# Reshaping a minibinder against an XRE family antidote protein

The starting design is a 68-residue minibinder that meets its target with helices 1 and 3. The target is an XRE family plasmid maintenance system antidote protein from Paludibacter propionicigenes.

Target sequence: METFANNIIPFSPTHSGEILRDEIEFINISQRKLATQMGVSYTALNEILNLKRSVSVEFALRVEAVLGLEAEMLMNMQSRYNIQIARTDKTSMQQINRIDSVI

Starting design: SALLDIANRQAPYLKQLVEKYEDTNPEIADYAKRVLPIFNKLVEEGEVSQEERRQAIKDLSKLEELTN

The two are predicted to dock like this:
């Protein structure tokens, strides 16, 4: 956490994998068993839980089917996370900032 | 735990949102006021119910929408 004298701490967006990890920990299901139940690879699940891969629509729908976490909520959180991380990436933003608006 | 990590990261920010917005954007402040007691309980006591977990996550998601 940053200091908060005279500073507003920017909102730190939530990767959907954090939400999934919380649910897995609460219900105490192994990653391998969950991957089997969802019909996804262990690697895909593990990378999402470690915030190394974004949740896709199909993955979110499989999570919803197995665990009841709303797929739309997961996708909305993932999208906000992806955009904010990208906006703080100076290299990516250098190219984008040079683009002229057509409006 | 994963939610404890989220709570430790977000609780100070939520406190700032309440202070900043309670007079100027009550919707943002009200969502922050709904999440913060659950996160404080988790940080102080180490556990919250599943219903509290899911409600806090829903409200946090809505709050992220309102502030982005």
């Amino acid at each position: 956490m940053e200091t908060f004298a005279n500073n507003i701490i920017p909102f730190s967006p939530t990767h959907s994998g954090e939400i999934l990890r919380d649910e897995i920990e609460f219900i105490n299901i192994s990653q391998r068993k969950l991957a089997t139940q969802m019909g996804v690879s262990y690697t895909a699940l593990n990378e999402i839980l470690n915030l190394k891969r974004s949740v896709s629509v199909e993955f979110a729908l499989r999570v919803e089917a197995v665990l009841g976490l709303e797929a739309e909520m997961l996708m909305n959180m993932q999208s906000r996370y992806n955009i904010q991380i990208a906006r703080t990436d100076k290299t990516s933003m250098q190219q984008i900032n040079r683009i002229d608006s057509v409006i | 735990s994963a939610l404890l990590d989220i709570a430790n990261r977000q609780a100070p920010y939520l406190k700032q949102l309440v202070e900043k917005y309670e007079d100027t954007n009550p919707e943002i402040a009200d969502y922050a006021k709904r999440v913060l007691p659950i996160f404080n309980k988790l940080v102080e006591e180490g556990e919250v119910s599943q219903e509290e977990r899911r409600q806090a996550i829903k409200d946090l998601s809505k709050l992220e929408e309102l502030t982005n």

Binder helix 1 follows the target's loop from I9 to S12 and its helix around E18 and D22. Binder helix 3 crosses the target's hydrophobic F26, I19, M73 and M77, forming salt bridges with D22, E23, E70 and R80.

All structures and binding effects here are computed, not measured in a laboratory. Each variant is built from the running best and compared with it.

## 1. Position 61

Problem: Does S to D at position 61 weaken or strengthen binding?

Solution: It strengthens predicted binding. In helix 3, serine rests against the target's M73 and M77 and hydrogen-bonds to R80. Aspartate keeps the methionine contacts and forms a salt bridge with R80, so charge pairing likely explains the gain. This becomes the running best.

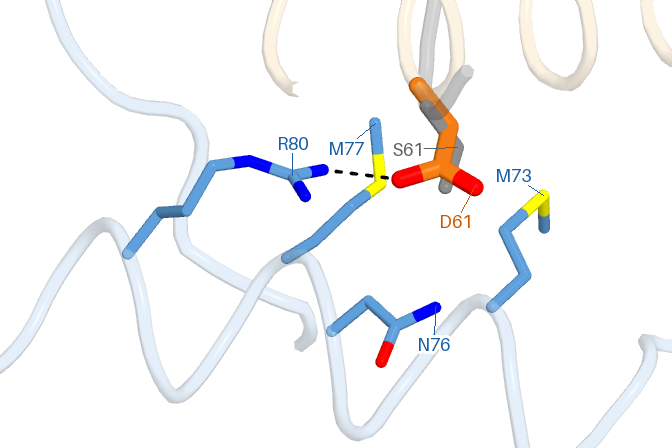
S to D at position 61, with the old side chain gray, the new one orange, and target residues M73, N76, M77 and R80 blue. Each close-up shows one of several predicted models, with close polar atoms joined by dashes; the text counts only contacts that most of the models share.

## 2. Position 54

Problem: What does R to Y at position 54 mean for binding?

Solution: Predicted binding is about unaltered. This helix 3 arginine forms a salt bridge with the target's E23 and hydrogen-bonds to the L67 backbone. Tyrosine instead lies against E23 and hydrogen-bonds to it, apparently an even trade. Arginine stays.

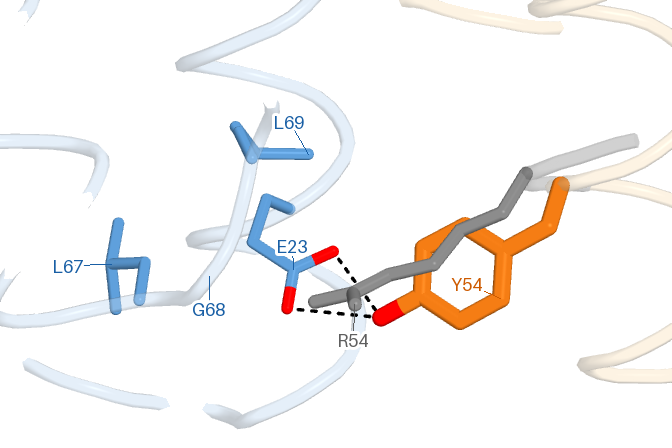
R to Y at position 54, with target E23, L67 and L69.

## 3. Position 58

Problem: Is K to R at position 58 worth making?

Solution: Not for binding; little change is expected. In helix 3, lysine's salt bridge with the target's E70 gives way to an arginine that only grazes E70 and M73. That bridge may contribute little here. Lysine stays.

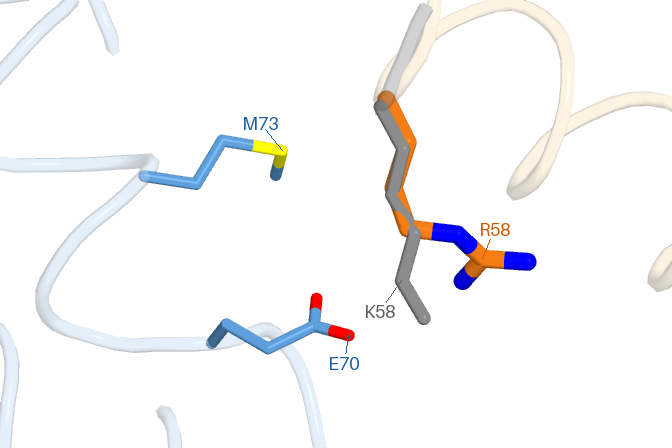
K to R at position 58, with target E70 and M73.

## 4. Position 53

Problem: Does R to N at position 53 improve binding?

Solution: No, predicted binding is far worse. This helix 3 arginine pairs with the target's D22 and leans against F26. The asparagine variant cannot be placed reliably on the target, leaving no new contacts to explain the drop. It is set aside.

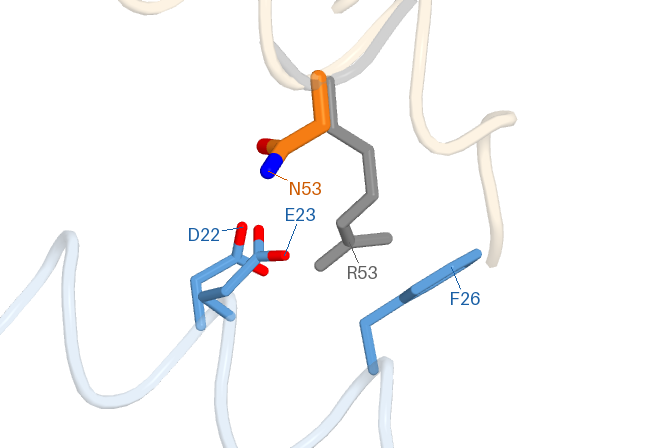
R to N at position 53, laid onto the earlier design's pose, with target D22, E23 and F26.

## 5. Position 53 again

Problem: Does R to T at position 53 give a stronger or weaker candidate?

Solution: Neither; the two are predicted to be about equivalent. Threonine loses the salt bridge with the target's D22 but still meets F26, while the binder's A2 shifts its contacts. A positive charge thus seems optional. Threonine's methyl group may suit the aromatic ring better than asparagine's polar amide. Arginine stays.

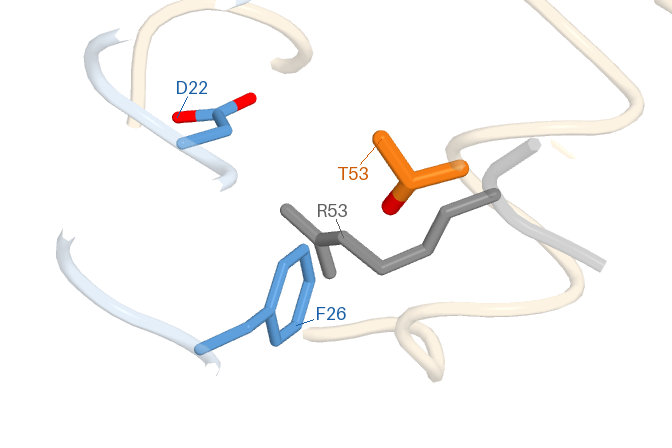
R to T at position 53, with target D22 and F26.

## 6. Position 37

Problem: P to A at position 37 would impair recognition of the target. True?

Solution: Not true; predicted recognition improves greatly. Neither residue makes lasting contact with the target. Proline lacks the backbone NH used in helical hydrogen bonding, so alanine may steady helix 2 and, indirectly, the binding face. The binder's Q16 gains contact with the target's I9, and its N68 replaces its Q10 against the target's F11. This becomes the running best.

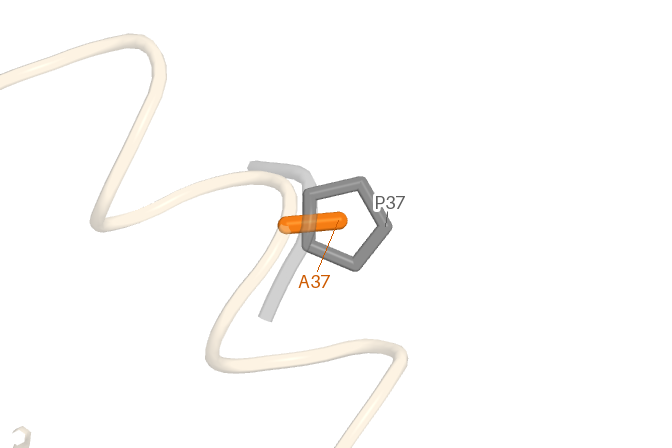
P to A at position 37, with no target residue near enough to draw.

## 7. Position 58 again

Problem: With A37 in place, does K to R at position 58 weaken or strengthen binding?

Solution: Neither; predicted binding is steady. Lysine now only brushes the target's E70 and M73, and arginine does the same. The running best is unchanged.

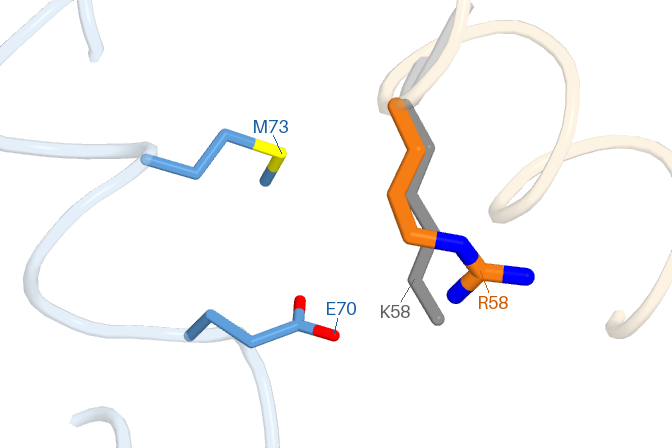
K to R at position 58, beside target E70 and M73.

## 8. Positions 15, 20 and 68

Problem: What follows from combining K to E at position 15, K to E at position 20 and N to Q at position 68?

Solution: Predicted binding is reduced. In helix 1, position 15 stays clear of the target, while the new E20 reaches the target's I8. At the binder's tail, glutamine meets the target's R80, whereas asparagine lay against F11. This variant alone cannot separate the effects, and none of the replacements is kept.

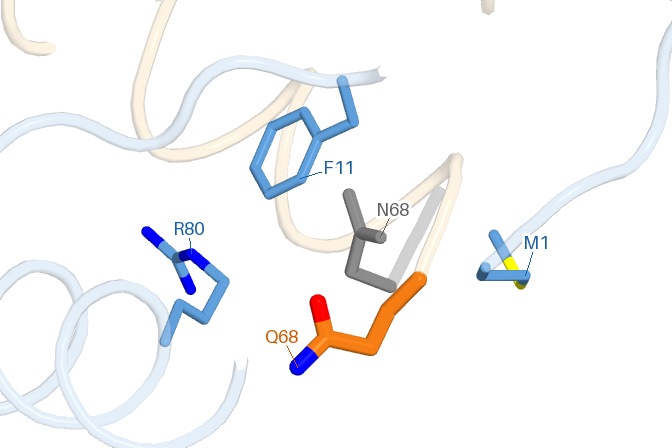
N to Q at position 68, with target M1, F11 and R80.

## 9. Position 68

Problem: Is N to Q at position 68 worth making alone?

Solution: Probably not; binding is predicted to fall. The longer side chain again leaves the target's F11 for R80, and the binder's Y13 loses contact with the target's I9. A looser hold on that loop is a plausible cause, and could also explain the previous result. Asparagine stays.

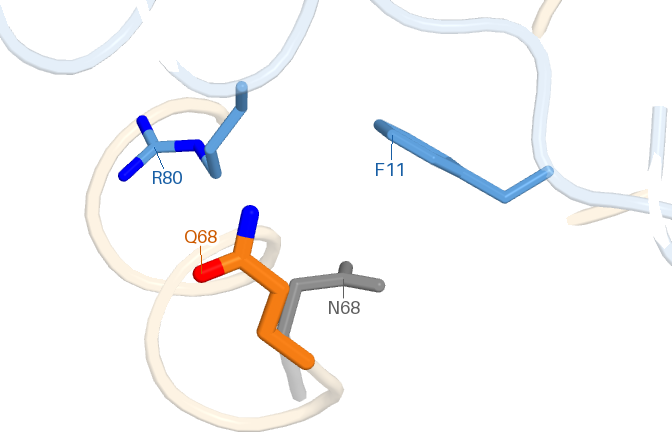
N to Q at position 68, with target F11 and R80.

## 10. Positions 38, 58 and 63

Problem: Do I to V at position 38, K to R at position 58 and L to V at position 63 together improve binding?

Solution: Yes, by prediction. Positions 38 (helix 2) and 63 (helix 3) have no lasting target contact before or after. Arginine now forms a salt bridge with the target's E70 and rests against M73. Since it was neutral alone, the smaller valines may help position it, but no single replacement can take the credit. All three enter the running best.

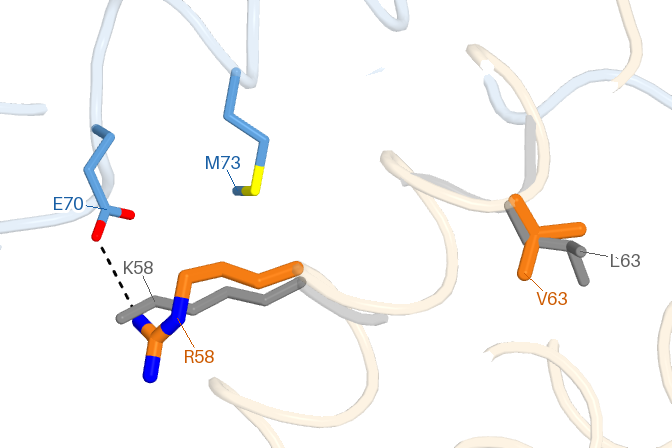
K to R at position 58 and L to V at position 63, with target E70 and M73.

## 11. Positions 9, 12 and 54

Problem: Do R to M at position 9, P to W at position 12 and R to E at position 54 give a stronger or weaker candidate?

Solution: A far weaker one is predicted, with no dependable placement on the target. In helix 1, methionine cannot reproduce arginine's bonds to the target's S12 and E18, and bulky tryptophan replaces a proline that skimmed the target's I9. Glutamate at 54 would bring a like charge toward the target's E23. Any of these could contribute, and none is kept.

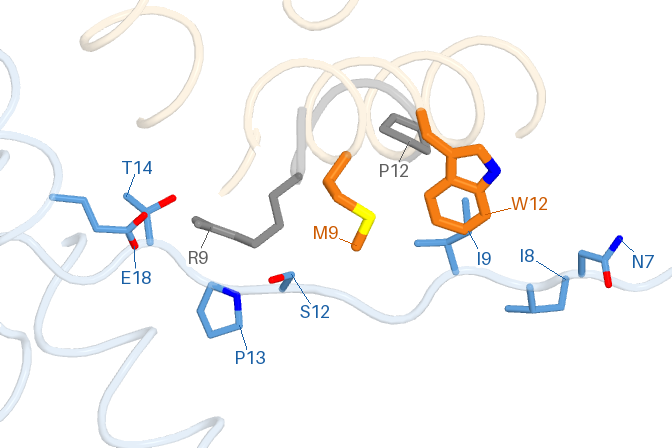
R to M at position 9 and P to W at position 12, laid onto the earlier design's pose, with target I9, S12 and E18.

## 12. Positions 2, 50 and 54

Problem: Combining A to Q at position 2, Q to L at position 50 and R to Y at position 54 would impair recognition. True?

Solution: True; predicted recognition is greatly impaired. Glutamine in helix 1 keeps alanine's contacts and adds the target's E18. Leucine in helix 3 stays against the target's F26 but cannot hydrogen-bond to E23. Tyrosine again trades the E23 salt bridge for a hydrogen bond, loses the L67 backbone bond and now touches L69. It was tolerated alone earlier, so weakening the pairing with E23 from both 50 and 54 may be the trouble, though that is unproven. The variant is dropped.

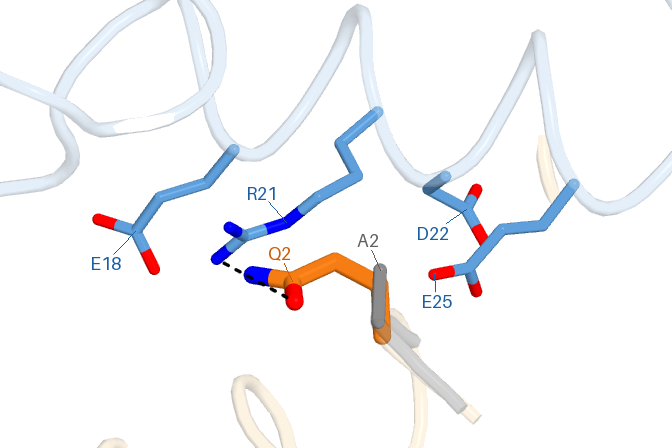
A to Q at position 2, with target E18, R21, D22 and E25.

## 13. Position 61 again

Problem: Does D to E at position 61 weaken or strengthen binding?

Solution: Neither; the prediction holds steady. Glutamate keeps the target's M73 and M77 contacts and the R80 salt bridge. It hydrogen-bonds to the target's N76, while the binder's backbone bond to R80 disappears. Charge seems to matter more than length. Aspartate stays.

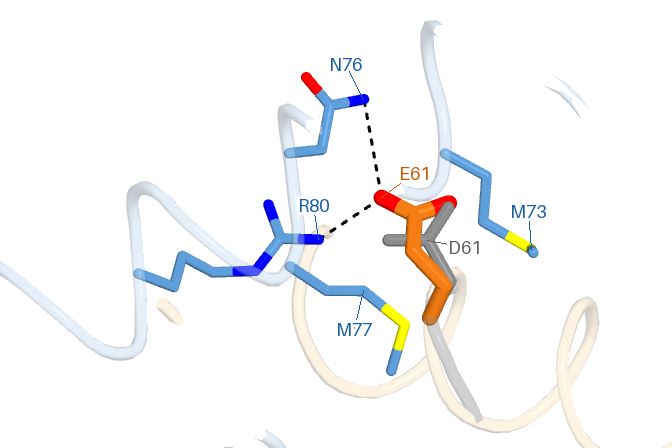
D to E at position 61, with target M73, N76, M77 and R80.

## 14. Position 64

Problem: What does E to Q at position 64 mean for binding?

Solution: Predicted binding is reduced. Late in helix 3, glutamate lies against the target's F11, forms a salt bridge with R80, and hydrogen-bonds to T14's side chain and backbone. Glutamine keeps F11 but loses T14 and offers R80 only a hydrogen bond. The binder's Q16 also releases the target's I9. With shape nearly unchanged, the carboxylate looks important. Glutamate stays.

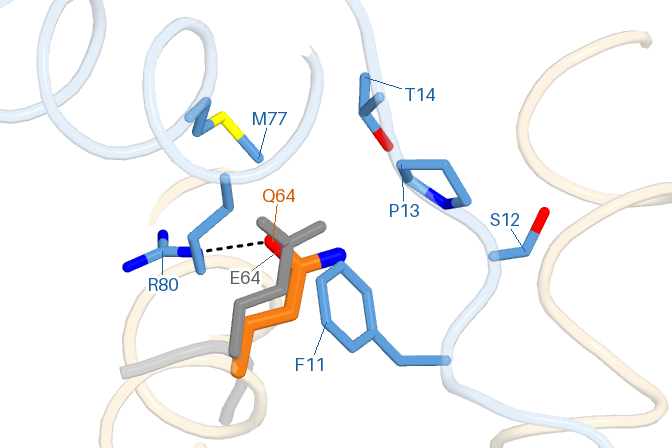
E to Q at position 64, with target F11, T14 and R80.

## 15. Position 64 again

Problem: Is E to V at position 64 worth making?

Solution: Probably not; binding is predicted to fall sharply. Valine touches the target's F11 and R80, but its side chain forms no polar bonds. The binder's R9 and Q10 pick up the target's T14, apparently without compensating. The order of glutamate, glutamine, then valine fits a progressive loss of polar pairing. Glutamate stays.

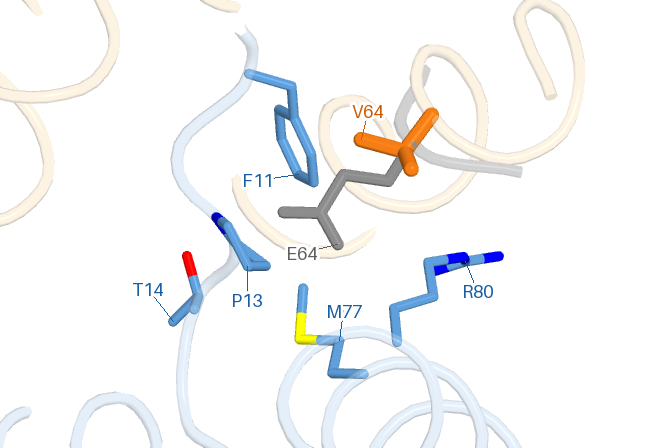
E to V at position 64, with target F11, T14 and R80.

## 16. Position 16

Problem: Does Q to W at position 16 improve binding?

Solution: No, predicted binding is worse. This helix 1 glutamine lies along the target's I8 and I9 and hydrogen-bonds to the I9 backbone. Tryptophan meets the target's F4 instead, and the binder's Y13 also loses the target's I9. The aromatic contact seems a poor exchange for that hold on the loop. Glutamine stays.

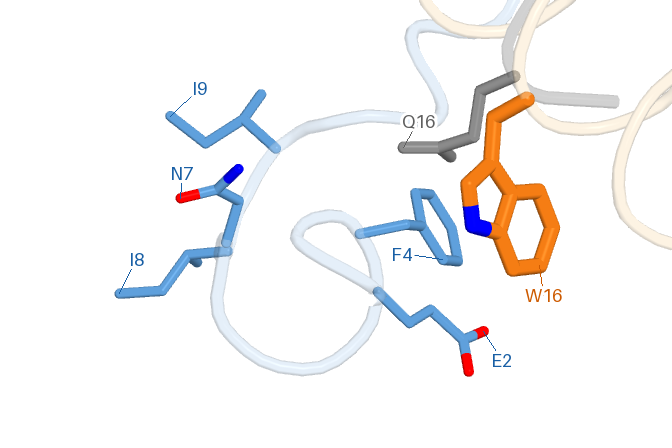
Q to W at position 16, with target F4, I8 and I9.

## What this target wants

The overall best is variant 10, which carries D61, A37, V38, R58 and V63. It is predicted to bind far better than the starting design, with a confidently modelled interface.

Final design: SALLDIANRQAPYLKQLVEKYEDTNPEIADYAKRVLAVFNKLVEEGEVSQEERRQAIRDLDKVEELTN

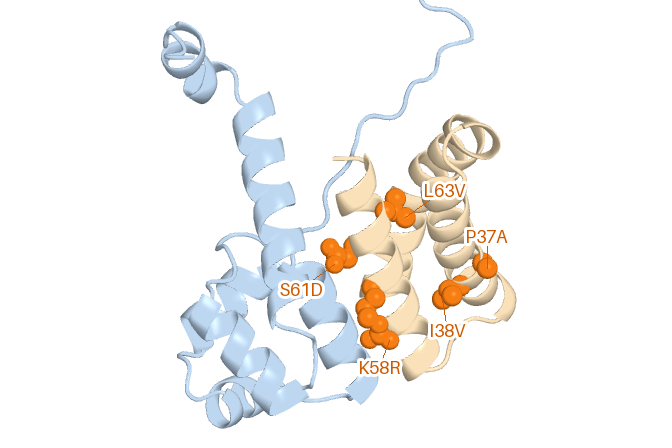
The final complex, with the target pale blue, the binder pale orange and the changed side chains as orange spheres.

The predictions favor acidic residues facing the target's R80: aspartate or glutamate at binder position 61, and glutamate at 64, where it also holds the target's T14. Nearby, the binder's I57 and L60 cover the target's methionine patch, though neither was varied.

Along the target's I8 to F11 loop, they favor keeping the binder's Q16 and N68, alongside the untested Y13. Facing the target's acidic E18, D22, E23 and E70, the best design has arginines at 9, 53, 54 and 58. Threonine at 53 or tyrosine at 54 is tolerated singly, and arginine at 58 accompanies a gain only with V38 and V63. Away from the interface, alanine at 37 is strongly favored over proline.

The predictions argue against asparagine at 53, glutamine or valine at 64, tryptophan at 16 and glutamine at 68. They also suggest caution with combinations that strip several charged or hydrogen-bonding partners from the target's acidic face.